Engineer: The target is a PPM-type phosphatase domain-containing protein from Jeotgalibacillus, possibly just one domain of it: MKKGIKLDILRIPTDFGTVVVYTDGFTDKGSKGKVFAELNGFSAFAVGHHRKRTIIRAITQLHQKLSLSQDFSQ

The starting binder is a nanobody: EVQLVESGGGLVQPGGSLRLSCAASGFFVLLITMSWVRQAPGKGLEWIGRISTSGSTNYNPSLKSLVTISRDNSKNTLYLQMNSLRAEDTATYYCATSGGGGGGVGGKYWGQGTTVTVSS

Predicted starting complex, target first:
């Protein structure tokens, strides 16, 4: 059953290309939502009750993965 | 839409300290290399330094002991801490996107600037 689903897509430039951020939920103030962010074959997922903060958490995780991958070829 | 808004400028006495802020929207400061640049009245642009996506900083050697660049990911904001200010530090201060690593001046997006005046 789908109730109050709000899917949103953000496409934002970065030094690594365009990050695509999907949000689902956050329909009422303080309600639960999910964020999925992807860039260059890497992805991150976060769940929370504040849309902006949850996006930032997903981006932080994505950044961490990108930073590790930059050292991979050494 | 990308926007950069500098704030925190004003009048400060010689020897004082000041922290400038650069609030970013339309992108994430964590995922773009950012720079601070200044322009004194009647002078050209002077590069202050940059912070890479990894958090590594690089500074103009002539300013290195006086400035610190930092960021706050939760606020999507870049900072410039300035200490031991002198009259020659009077300038309009800009933040900008700069891309890639290494030293340099400029980028695709710039703020409007915030003016710092060092005077008794």

Where do they meet?

Analyst: Numbering each chain sequentially, the binder's CDR1 lies against target I12, T14, D15 and V19 and a helical face formed by I55, I56, I59, T60 and H63. CDR2 reaches target D15, F16 and H63. All structures here, and every gain or loss in binding, are computed rather than measured.

Engineer: What does I32T in CDR1 do?

Analyst: Computed binding goes up, making this the running best. Isoleucine rests against target T14, whereas threonine only grazes T14 and D15. A smaller, polar residue may suit this polar loop.

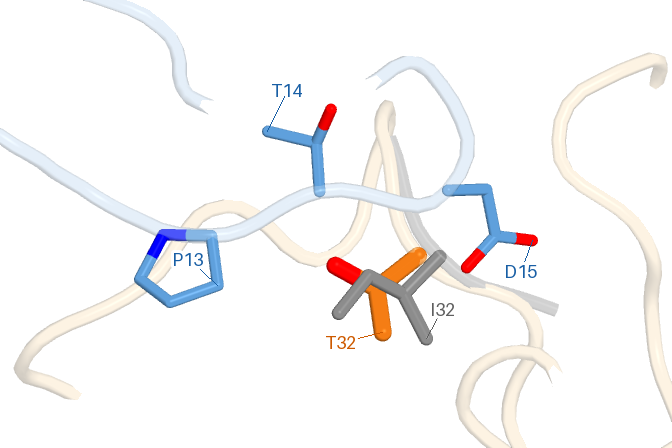
I32T beside target P13, T14 and D15, with the old side chain gray, the new one orange and target residues blue. Throughout, dashed lines are the polar contacts of just the one model drawn; the text goes by what most predictions agree on, which may be fewer bonds.

Engineer: And F28Y, in the same loop?

Analyst: It is predicted to be strongly deleterious. Phenylalanine sits among target I12, V19, V21, I55, I56 and I59, and the variant has no reliable pose. In this background, the hydroxyl may be hard to accommodate in so hydrophobic a patch.

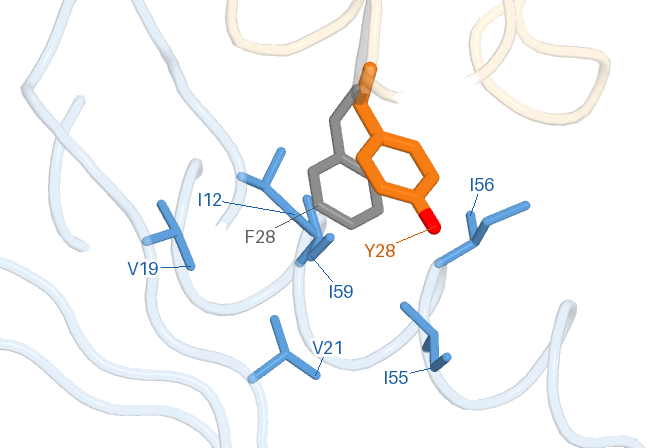
F28Y among target I12, V19, V21, I55, I56 and I59.

Engineer: What about F28Y/T53V, adding a CDR2 swap?

Analyst: Computed binding goes down against the running best. Tyrosine keeps the target isoleucines but loses V19 and V21. Valine adds target F72, while binder L31 loses target F16. The lost packing may outweigh the gain.

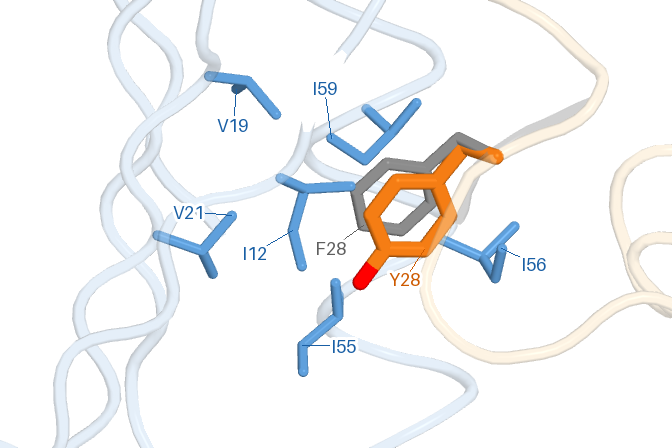
F28Y with target I12, V19, V21, I55, I56 and I59.

Engineer: How does L30A/S54I fare?

Analyst: Computed binding drops sharply, with no dependable pose. Binder L30 lies against target T60 and H63, while S54 in CDR2 only brushes H63. Trimming the leucine could cost helix packing, but neither swap is isolated.

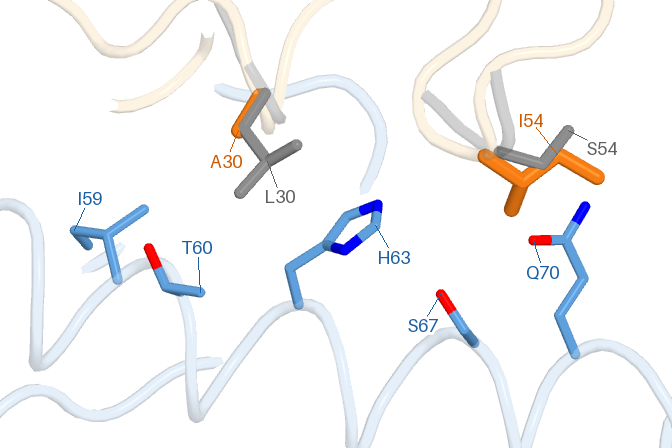
L30A/S54I laid onto the earlier pose, near target T60, H63 and S67.

Engineer: And F27I/F28Y, both in CDR1?

Analyst: The pair is predicted to be beneficial and is carried forward. Position 27 trades a glancing contact with target I12 for packing against P13. Tyrosine again meets the target isoleucines without V19 or V21. Since F28Y alone fares badly, F27I appears to compensate, perhaps by reseating the loop.

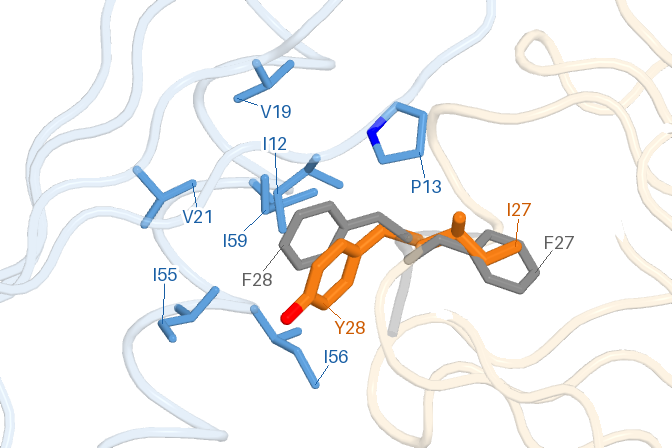
F27I/F28Y with target I12, P13, V19, V21, I55, I56 and I59.

Engineer: What happens with S52H/T53V in CDR2?

Analyst: Computed binding goes up, and both join the running best. Serine has no steady contact, whereas histidine hydrogen-bonds to the target S73 backbone and leans on Q74. Valine keeps target D15, F16 and the backbone hydrogen bond to H63, and adds F72. Binder S54 also gains target F72, and framework V2 gains target P13. The broader footprint probably helps, though the credit cannot be divided.

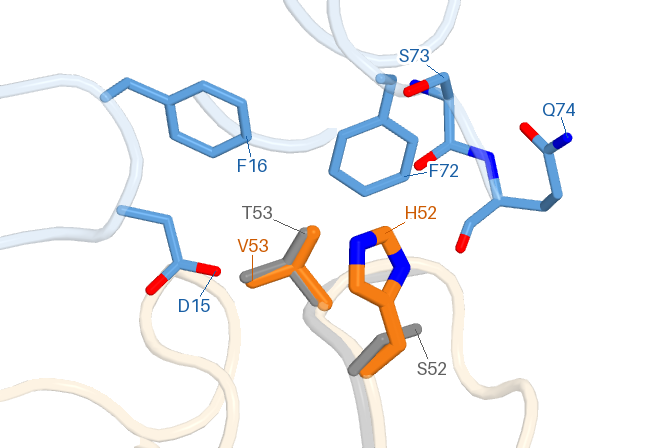
S52H/T53V with target D15, F16, F72, S73 and Q74.

Engineer: Back in CDR1, what about I27W?

Analyst: Computed binding falls steeply. Isoleucine sits against target P13, while the tryptophan variant cannot be placed reliably. The indole may be too bulky there.

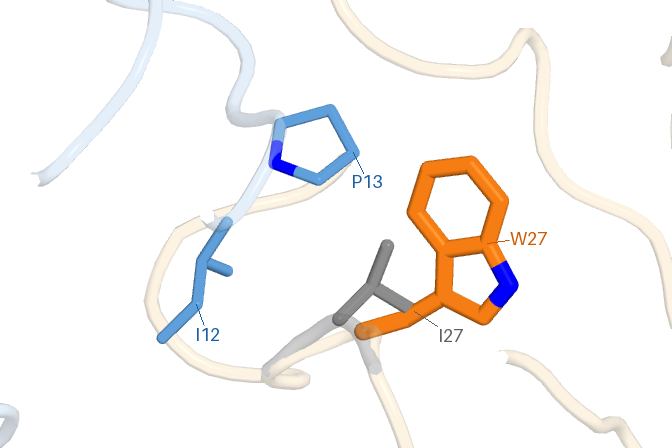
I27W beside target I12 and P13.

Engineer: And T33L?

Analyst: It is predicted to be highly deleterious, leaving the pose uncertain. This CDR1 threonine hydrogen-bonds to target D15 through both backbone and side chain. Leucine lacks the hydroxyl and would probably put hydrocarbon beside the carboxylate.

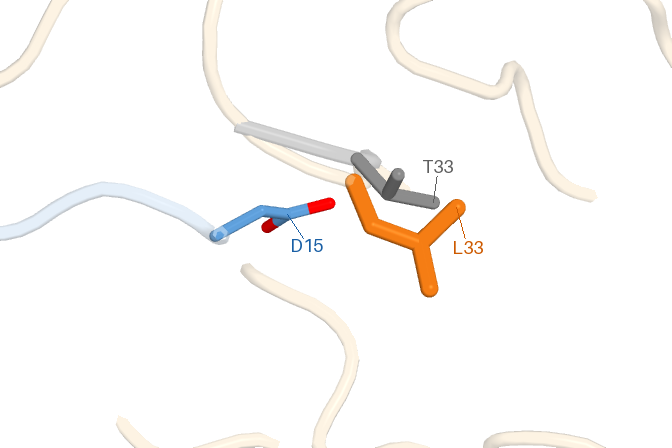
T33L laid onto the earlier pose, beside target D15.

Engineer: What does L31F/H52S do?

Analyst: Computed binding goes far down, and no trustworthy pose emerges. Binder L31 nestles among target T14, F16, I59 and H63, its backbone bonded to that of D15. Phenylalanine may crowd that space, while serine presumably gives up target S73 and Q74. Either could be responsible.

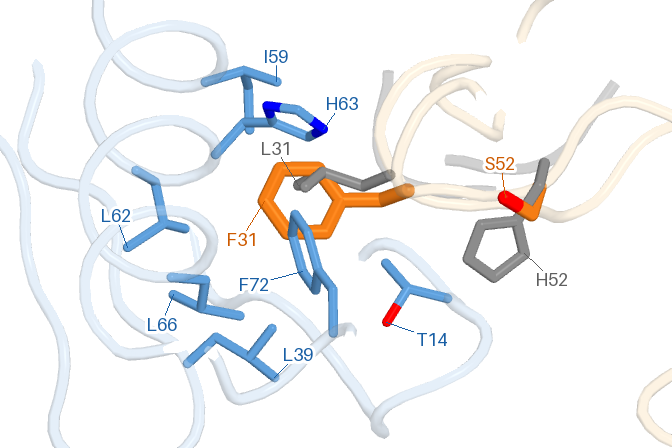
L31F/H52S with target T14, I59, H63, L66 and F72.

Engineer: How about T32D/T33S?

Analyst: This pair is predicted to be strongly deleterious, with its placement unresolved. Binder T32 skims target P13, T14 and D15, and binder T33 bonds to that same D15. A new aspartate might repel it, though the serine may contribute too.

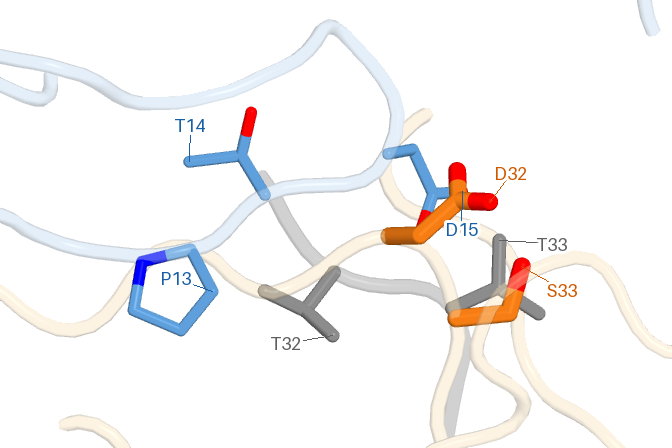
T32D/T33S laid onto the earlier pose, near target P13, T14 and D15.

Engineer: And L31Y/T32H?

Analyst: Computed binding goes down sharply, and the new contacts cannot be assigned. Tyrosine may overfill the leucine's place between the target's loop and helix. The effect of histidine, replacing a lightly engaged threonine, cannot be separated out.

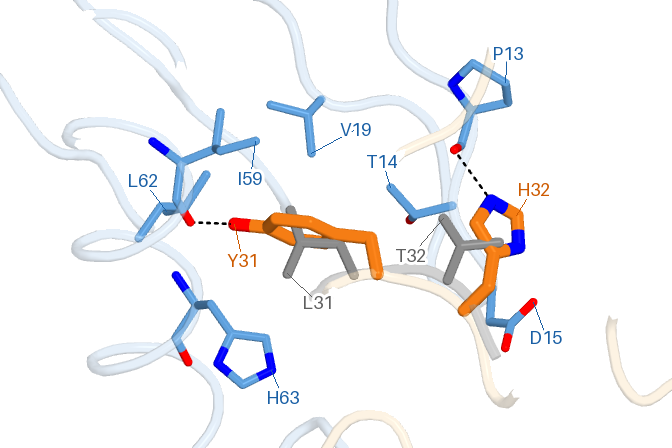
L31Y/T32H with target P13, T14, D15, I59 and H63.

Engineer: What about I27M/L30R?

Analyst: The predicted loss of binding is large, with no convincing pose. Both swaps replace branched hydrophobic residues, one against target P13 and the other against T60 and H63. Flexible methionine or charged arginine may fit those surfaces less well.

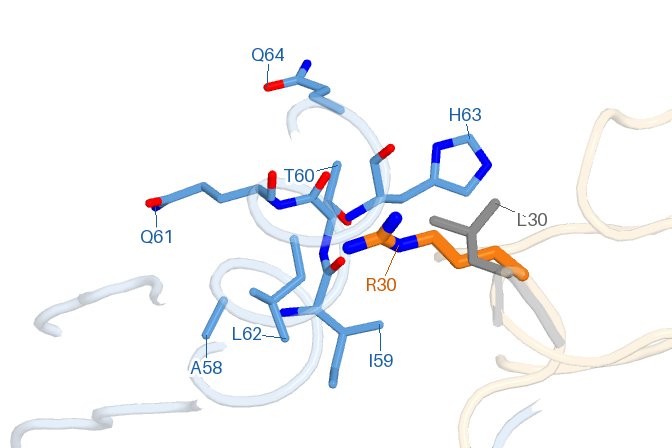
L30R laid onto the earlier pose, near target I59, T60, H63 and Q64.

Engineer: How does T32K fare?

Analyst: It is predicted to be neutral, so threonine stays. Where threonine makes only light contact, lysine lies along target T14 and forms a salt bridge with D15. The cost of desolvating and ordering lysine may cancel that gain.

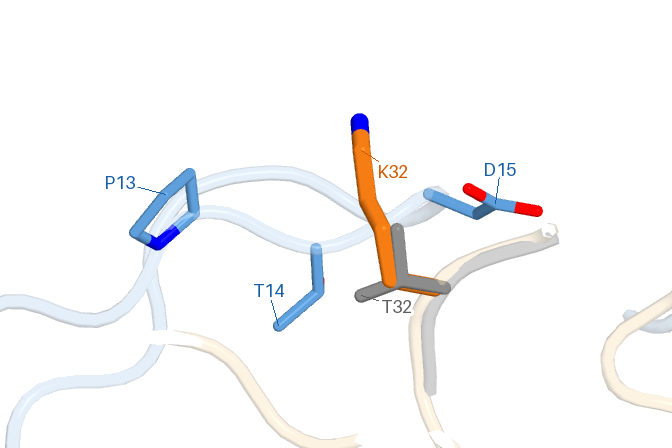
T32K beside target P13, T14 and D15.

Engineer: And L31K/R50Q?

Analyst: Computed binding drops heavily, and the pose is undetermined. R50 in CDR2 has no lasting target contact, so burying a charge in the leucine's place near target F16 and I59 is the likelier cause. An indirect effect of R50Q remains possible.

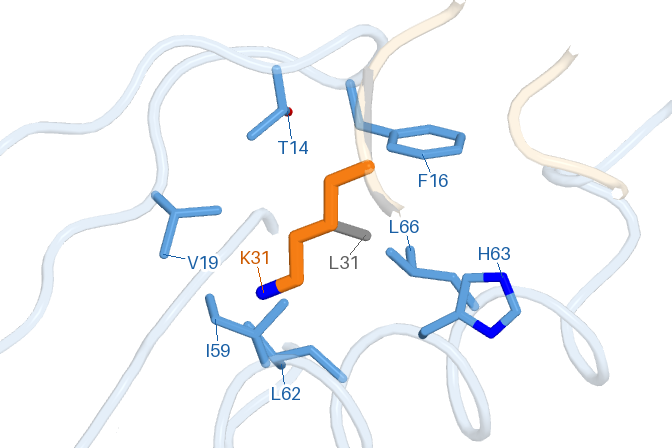
L31K laid onto the earlier pose, among target T14, F16, I59 and H63.

Engineer: What does L31T do alone?

Analyst: It is predicted to be strongly deleterious, without a reliable pose. Shorter, more polar threonine probably cannot span target T14, F16, I59 and H63 as leucine does. Here the loss traces to position 31 itself.

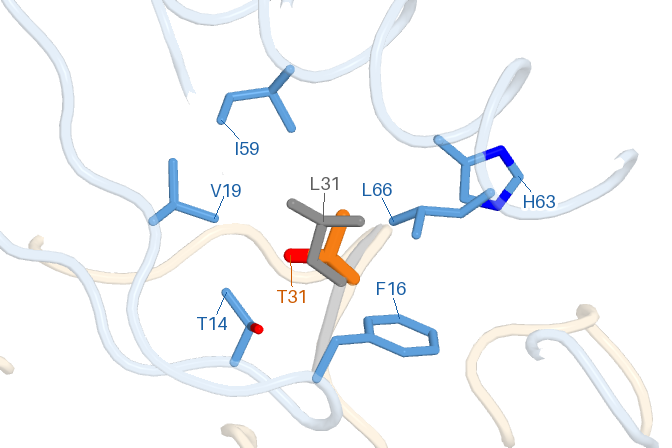
L31T laid onto the earlier pose, among target T14, F16, I59 and H63.

Engineer: What about I27V/Y28W?

Analyst: Computed binding goes far down, and the variant cannot be positioned with confidence. Valine may reach target P13 less well than isoleucine, and tryptophan may crowd the target isoleucines that surround the tyrosine.

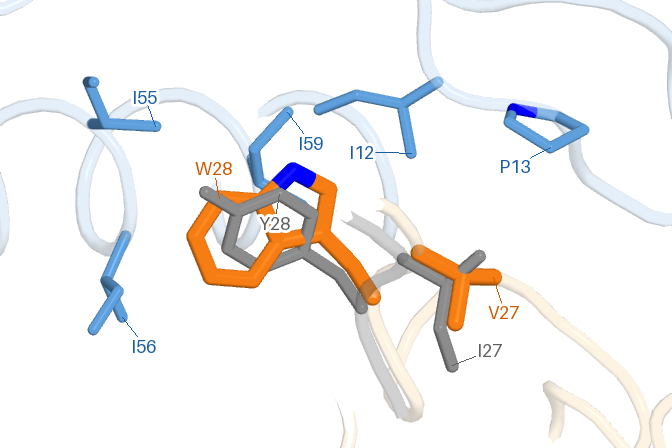
I27V/Y28W with target I12, P13, I55, I56 and I59.

Engineer: And T33S/V53T?

Analyst: Computed binding goes down. Serine keeps the hydrogen bonds to target D15, and threonine keeps valine's contacts with target D15, F16, F72 and H63. Only the packing of binder V2 against target P13 disappears, so the contacts explain little of the decline.

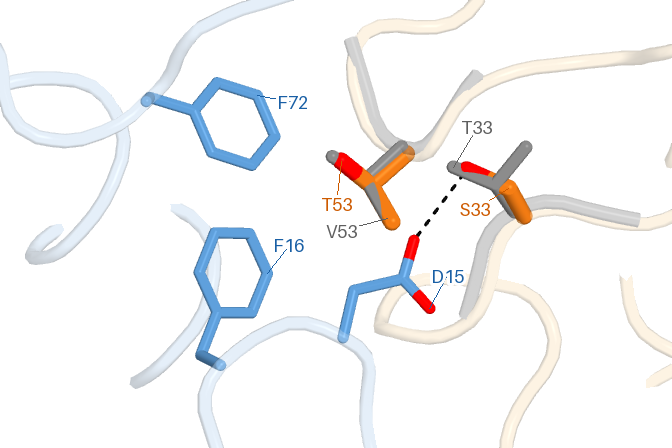
T33S/V53T with target D15, F16 and F72.

Engineer: Which design is best overall?

Analyst: The one carrying F27I/F28Y/I32T/S52H/T53V. Its computed binding is far better than the start's, and its predicted interface is moderately confident.

Its sequence is: EVQLVESGGGLVQPGGSLRLSCAASGIYVLLTTMSWVRQAPGKGLEWIGRIHVSGSTNYNPSLKSLVTISRDNSKNTLYLQMNSLRAEDTATYYCATSGGGGGGVGGKYWGQGTTVTVSS

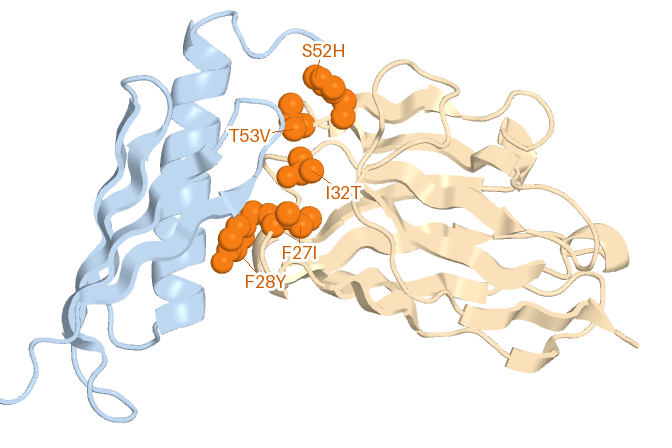
The whole final complex, with the target pale blue, the binder pale orange and side chains that differ from the start as orange spheres.

Engineer: What does this target want from a binder?

Analyst: The predictions favor a closely fitted, largely hydrophobic CDR1. That means isoleucine at 27 against target P13, leucine at 30 on the helix, and leucine at 31 between helix and loop. Position 28 suits an aromatic ring among the target isoleucines, with tyrosine favored only alongside binder I27.

For polar contacts, they favor threonine at 33 bonding to target D15, and threonine or lysine at 32. Framework N73 bonds to target T60 but is never varied. In CDR2, H52 and V53 together extend the interface to target F72, S73 and Q74.

The predictions disfavor tryptophan at 27, threonine at 31 and leucine at 33. On the weaker evidence of paired swaps, they also argue against tryptophan at 28, alanine or arginine at 30, aromatics or lysine at 31, aspartate at 32 and serine at 33.